# Tuning a minibinder against an M48 family metallopeptidase

The target is an M48 family metallopeptidase from Pseudomonadota, possibly a single domain of it.

Target sequence: MTLPHARKSGSLPPRGALAGLGLPGTGKVPQLTLRLEAAAPDGDAPWRAGGSVVFLGASLRLVLDTACRTPERIGEELHLPLPPAATPRQIRDAAESWLRDEASRSFTAIVTQKSALAGRRSPDIALVFGKRSDWVQRDGDKLRCHWRLIEQLPTVIEQVLGRALAAMQPAPVCDDLFAVA

Starting minibinder: GPWDDMKEALLEYARNNADEEEIRALIAFLALLIERYEGSYDESYYEILKETKEELEKILAEAEQ

Backbone model:
Amino acid sequence: MTLPHARKSGSLPPRGALAGLGLPGTGKVPQLTLRLEAAAPDGDAPWRAGGSVVFLGASLRLVLDTACRTPERIGEELHLPLPPAATPRQIRDAAESWLRDEASRSFTAIVTQKSALAGRRSPDIALVFGKRSDWVQRDGDKLRCHWRLIEQLPTVIEQVLGRALAAMQPAPVCDDLFAVA
Amino acid sequence: GPWDDMKEALLEYARNNADEEEIRALIAFLALLIERYEGSYDESYYEILKETKEELEKILAEAEQ
């Protein structure tokens, strides 16, 4: 029952990146375990009951659950409103639709919070899905975010979005040196 | 190359904001993603995960000097 959070001597504990990792002594490592608590997730076969997706640095096990009406995360499980006979394509479509919705919500929340802290208007968020070479592109007063960013640890997501937002900040106020008011 | 902003942002975080324990956790997480994406998804994403992990390992080695 050891609390690992007070181990660092020179800085704050890295809680955001480690909180979901399942530290020694708990017997759980859900964010670092892409092991097959359900099924072997090779590249061509994750879309089945017991397969997995990665969400915010955590592995979520796919559960086909006709009792739910919409996809729902419950702990380490993603429950999809699909029958046991659902095809891999149906499972992929449902899971990725949920991931896209969560990505849009999460990126917007992070950017809105960071924009408020920086004293600027929050840019609009749009998702991109192609084989784009970057997680985030600036497009005027909009950030185009690749949906795969939602797979990363929250700390990484915040860093990537923070860098993109900082690049959008207004030009430096070059004349304020002489403005005494 | 593809996904360079991911690599740059993560490495910037690791150099400036993460301690050794967090860097080890990031390396372990990337190792698990690399296993998941081997042969299954976008090859350019798989390659950038590997490159990023290698660079984090260098940062950790420098911190241990």

All structures and binding effects described here were computed, not measured.

## Helices 2 and 3

Following R36W, the complex showed impaired predicted binding. In helix 2 of the binder, R36 had hydrogen-bonded to the target's S52, including its backbone, and rested against V54 on the same strand. The mutant had no reliable pose. Tryptophan is bulky and rigid, and probably could not reproduce bonds made by arginine's long, flexible side chain.

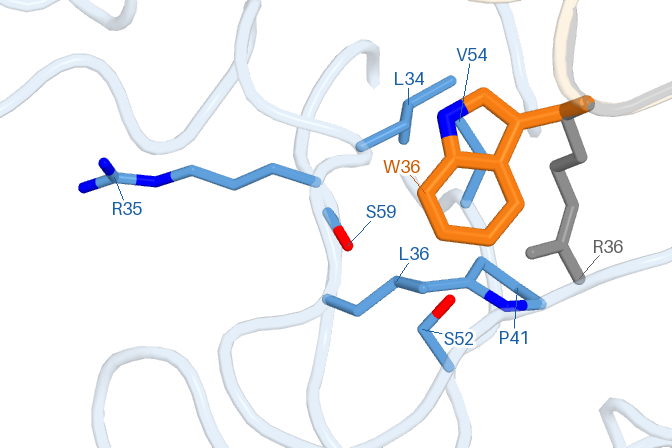
R36W overlaid on the earlier pose near target S52 and V54, with the old side chain in gray, the new one in orange and target residues in blue. Here and below, any dashes link polar atoms that lie close in one sampled model; some don't hold up in repeat predictions, and the text doesn't count them.

According to the structural model, L26F/L33R decreased binding. Both leucines sat in helix 2, with L26 against the target's L153 and L33 against its V54. The mutant could not be placed with confidence. Extra bulk at one nonpolar contact or a charge at the other could have been responsible.

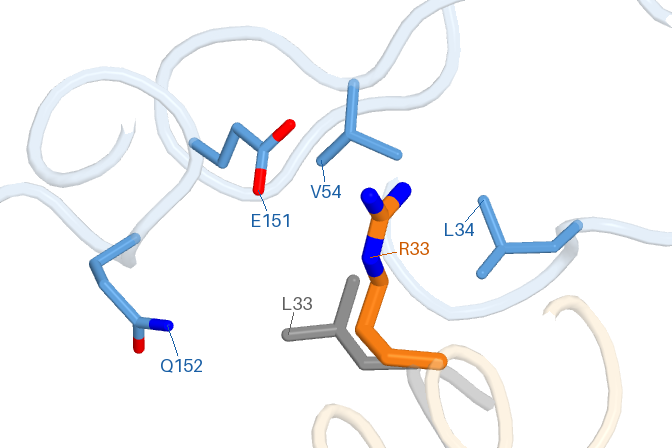
L33R overlaid on the earlier pose, with target V54, E151 and Q152.

L49R, in helix 3 of the binder, was predicted to disfavor binding. L49 had made no consistent contact with the target, yet the mutant's placement became uncertain, so the contacts don't explain this result. One possibility is that the leucine helped hold the binder's own helices together.

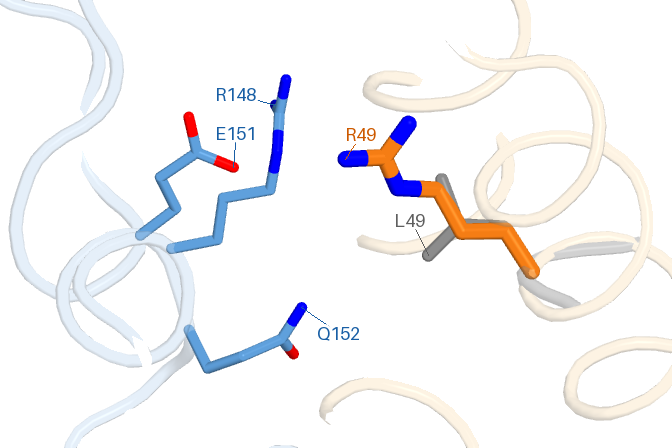
L49R overlaid on the earlier pose, near target R148, E151 and Q152.

## Helix 1 and the opposite end of the interface

The computed outcome of A9Q/S44D was a more stable complex. In helix 1, A9 had grazed the target's Q159, V160 and R163, and Q9 still only brushed V160 and R163. Position 44, in helix 3, made no lasting contact before or after.

The binder shifted, however. Its L10, L32 and L33 gained packing against target W135, V54 and E151, respectively. Binder D5 came off W135, Y13 came off T155, and E8 lost its salt bridge to R163. The new seating may explain the gain, though neither change can be credited alone. This mutant became the best design so far.

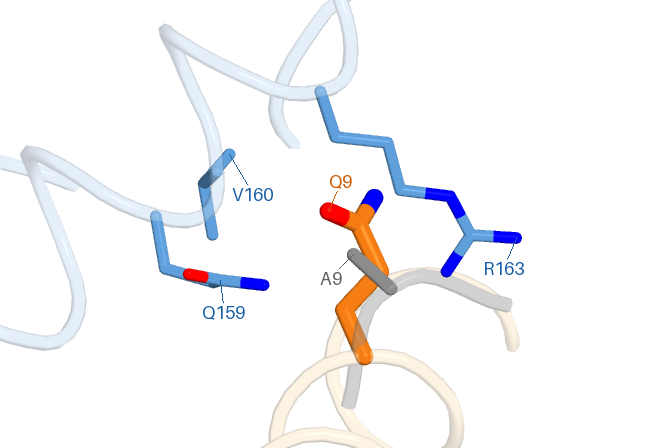
A9Q beside target Q159, V160 and R163.

Variant R36Q/Y41F was predicted to lower affinity sharply. Binder R36 now lay against the target's P46, W47 and V54 while bonding to the backbone of S52, whereas Y41, in the loop after helix 2, only skimmed target K131. No dependable pose emerged. Glutamine is shorter than arginine and uncharged, so lost reach at position 36 is a plausible cause, although Y41F may have contributed.

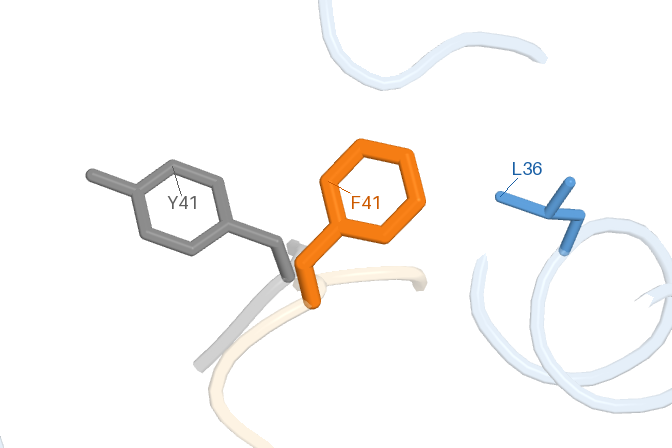
Y41F overlaid on the earlier pose, near target L36.

Following Q9R/L32A/E43Y, modelled binding was severely impaired. Binder Q9 had lightly touched target V160 and R163, L32 in helix 2 had covered target V54 and S59, and E43 in helix 3 had no regular partner. The mutant's position was unresolved. Arginine could be repelled by R163, and alanine would leave much of the strand surface uncovered, but these effects could not be separated.

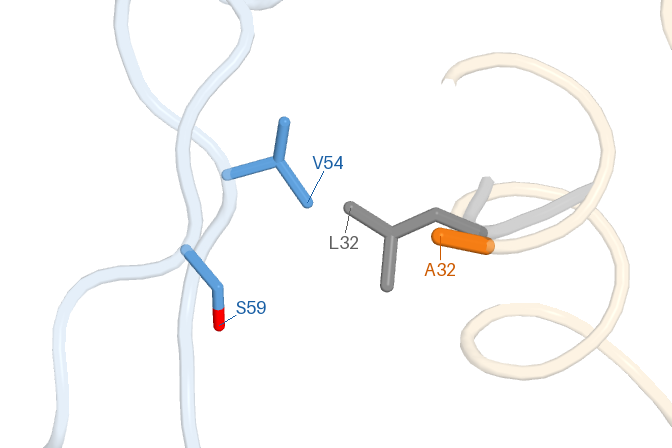
L32A overlaid on the earlier pose, with target V54 and S59.

## The surface around target D134 and W135

According to the structural model, D5Y/L26A greatly decreased binding. D5, early in helix 1, had pressed against the target's D134 despite their shared negative charge, and binder L26 had packed against target L153. The mutant had no convincing placement. Any relief from repulsion may have been outweighed by tyrosine's bulk or by the loss of the leucine.

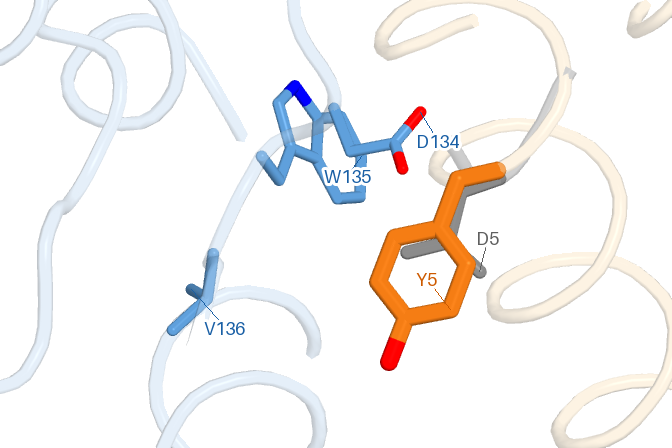
D5Y overlaid on the earlier pose, with target D134, W135 and V136.

D5R/Y37Q, within the binding region, was predicted to strongly disfavor binding. An arginine facing target D134 looks complementary on paper, but no trustworthy pose was found to show such a pairing. Binder Y37, in helix 2, had both packed against and hydrogen-bonded to target E151. Glutamine lacks that ring and its reach, which may have masked any benefit at position 5.

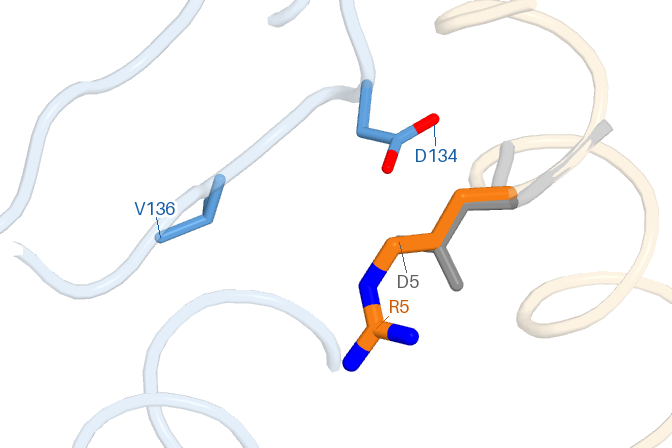
D5R overlaid on the earlier pose, near target D134 and V136.

M6T was computed to destabilize the complex substantially. M6, in helix 1, had rested on the target's W135, and without it the binder could not be confidently docked. Methionine's flexible, nonpolar chain suits an aromatic face. Threonine is shorter, more polar and less comfortable in a helix, so it probably covered the tryptophan poorly.

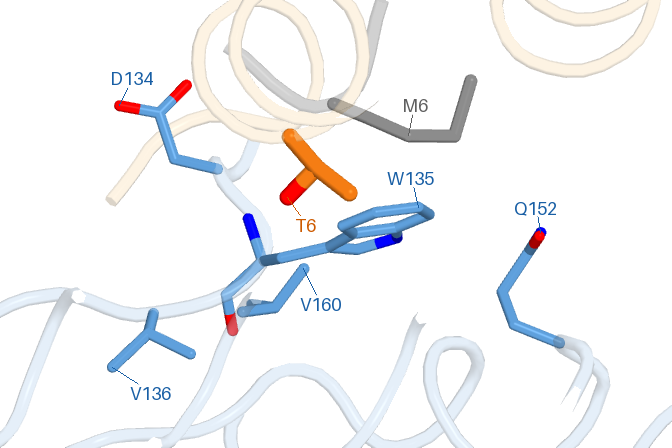
M6T overlaid on the earlier pose, with target W135, Q152 and V160.

## The loop leading into helix 3

Variant Y41D was predicted to enhance affinity. The binder's loop tyrosine had made only glancing contact with target K131, while the aspartate settled against target G43. A small acidic residue may suit a loop near lysine better than a little-used aromatic ring, though no salt bridge was evident at this stage. The change was kept, joining A9Q/S44D in the best design so far.

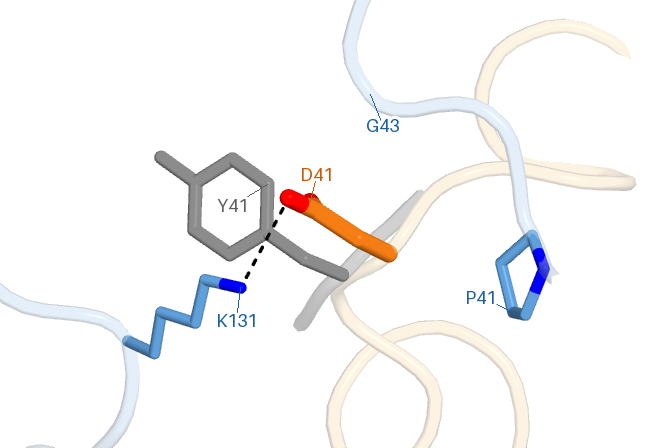
Y41D with target P41, G43 and K131.

Following M6D/D42Q/Y45D, the complex showed much weaker predicted binding. Binder M6 had covered target W135, and D42 in the loop had formed a salt bridge with target R148. Y45, in helix 3, had lain against R148 and hydrogen-bonded to target E151. The mutant gave no credible pose. It put a charge by the tryptophan, neutralized the salt bridge partner and brought an acid near E151, any of which could have hurt.

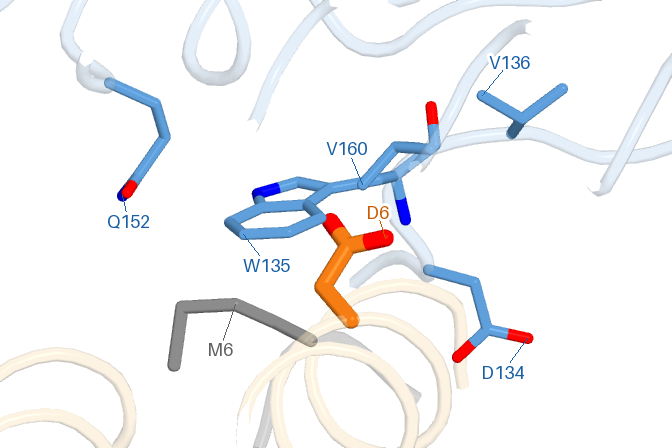
M6D overlaid on the earlier pose, with target D134, W135 and V160.

## Along helix 1

According to the structural model, Y13I greatly increased binding. Binder Y13 had packed against Q159 on a target helix. Isoleucine kept that contact and also reached V156, suggesting that a compact, branched hydrophobe fitted this helical surface better than a long aromatic side chain. The mutant became the best design so far.

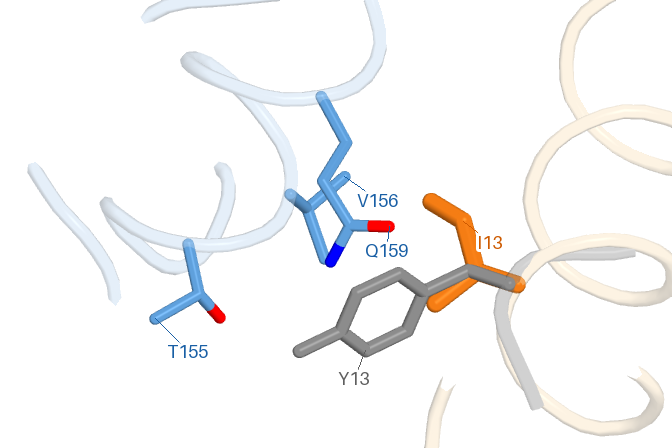
Y13I against target T155, V156 and Q159.

D5N/M6R/L32M was predicted to weigh heavily against binding. Binder N5 traded the like-charge contact with target D134 for packing and a hydrogen bond with S133. R6 still touched W135, and added bonds to target H146 and the backbones of R132 and S133. M32 lay on target V54, as the leucine had.

The pose shifted, and although binder R36 gained a bond to target S52, W3 in the binder's opening loop lost its packing against K131, H146 and R148. The new polar bonds apparently did not make up for displacing that tryptophan, but no single change can be blamed.

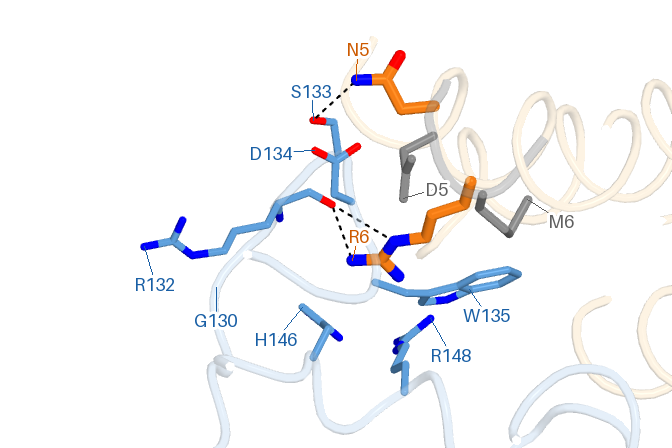
M6R and D5N among target R132, S133, D134, W135 and H146.

## Around target R148

The modelled outcome of Y45L was a far less stable complex. The binder's tyrosine had packed against target R148 and hydrogen-bonded to E151, while leucine hardly reached R148 and had no hydroxyl to offer. Binder W3 also lost contact with target K131 and H146. New packing by binder P2 on S133 and Y37 on R148 did not compensate. Both the ring and its polar tip probably mattered here.

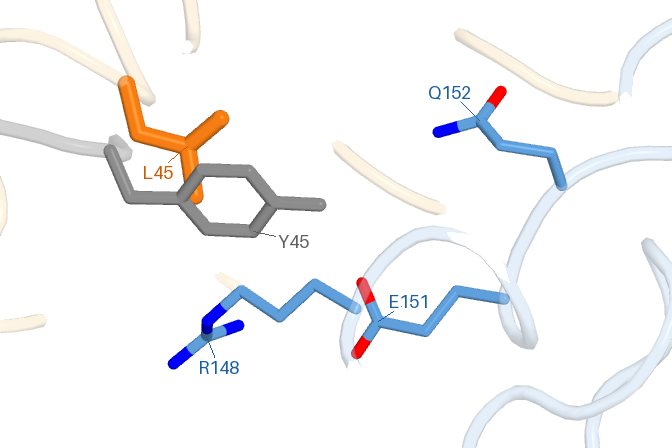
Y45L with target R148, E151 and Q152.

Variant D42E was predicted to roughly preserve affinity. The longer acid kept the binder loop's salt bridge to target R148, and its packing moved from K131 to R148. Nearby, binder D41 and E43 registered contacts with target G43 and P41, respectively. Charge seemed to matter more than length at this position, and the best design so far kept D42.

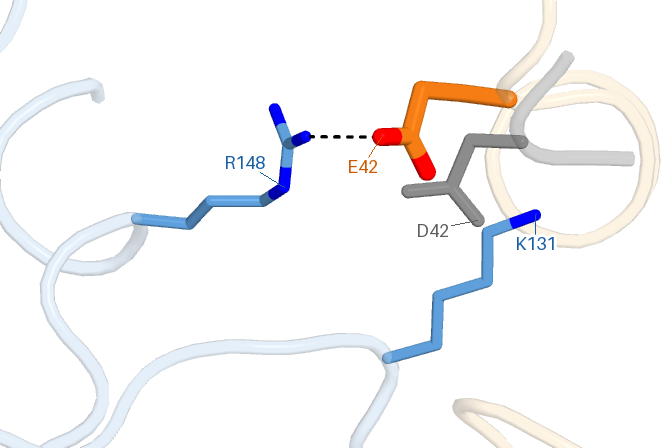
D42E with target K131 and R148.

## Around target L153 and Q159

Following N17V/A25E/F29V, the complex showed improved predicted binding. In helix 1, V17 gave up the asparagine's hydrogen bond to target Q159 and only brushed it. In helix 2, E25 stayed at the fringe of target L153, like the alanine before it. V29 kept the phenylalanine's packing against target G57, Q152 and L153 but no longer reached V54 or E151.

Binder L32 moved from target V54 to A58, and binder G39 lost a backbone hydrogen bond to target D42. These contacts don't readily explain the gain. The smaller residue at 29 may have let helix 2 sit more comfortably, but it was never tested alone. All three changes were kept.

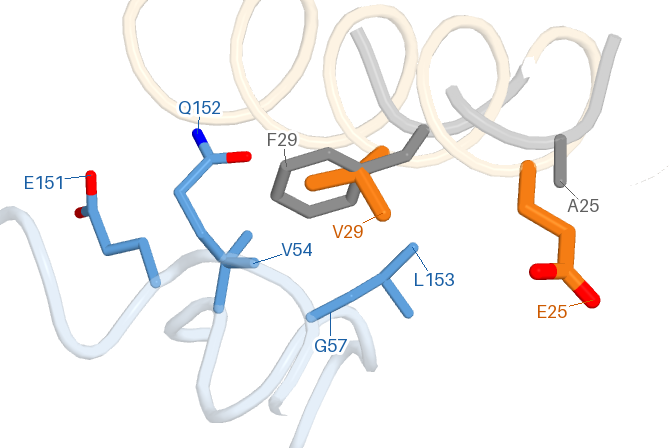
F29V and A25E near target V54, G57, Q152 and L153.

## What the target wants

The best design overall carried A9Q/Y13I/N17V/A25E/F29V/Y41D/S44D. It had a confidently modelled interface and was predicted to bind far better than the starting design.

Final minibinder: GPWDDMKEQLLEIARNVADEEEIRELIAVLALLIERYEGSDDEDYYEILKETKEELEKILAEAEQ

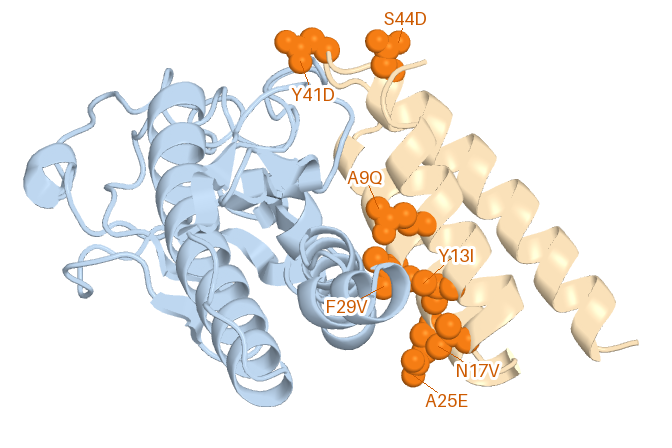
The final complex, with the target in pale blue, the binder in pale orange and side chains that differ from the start as orange spheres.

Along helix 1, the predictions favor nonpolar side chains: M6 on target W135, L10 on W135 and V156, and a compact isoleucine at 13 by Q159, the clearest single gain. Binder Q9 packed on target V160, and E12 paired with R163. Just before the helix, W3 lay against target K131, R132, S133, H146 and R148, and mutants that loosened it fared poorly.

In helix 2, they favor hydrophobes at 29, 32 and 33 over the target's strands and the loop around L153, with valine sufficient at 29 in its final setting. Arginine at 36 reached the backbone of target S52. Beyond that, the favored pattern is tyrosines at 37 and 45 bonding to target E151, and acids at 41 and 42, which in the final model formed salt bridges with K131 and R148, respectively.

The predictions argue against threonine at 6, tryptophan at 36, leucine at 45 and arginine at 49, each tested alone. Replacing L26, L32, L33 or Y37, or putting a charge at 6, also looked costly, though only in combinations. Even the like-charge pairing of binder D5 with target D134 survived, as every mutant that removed it, always alongside other changes, was predicted to bind much worse.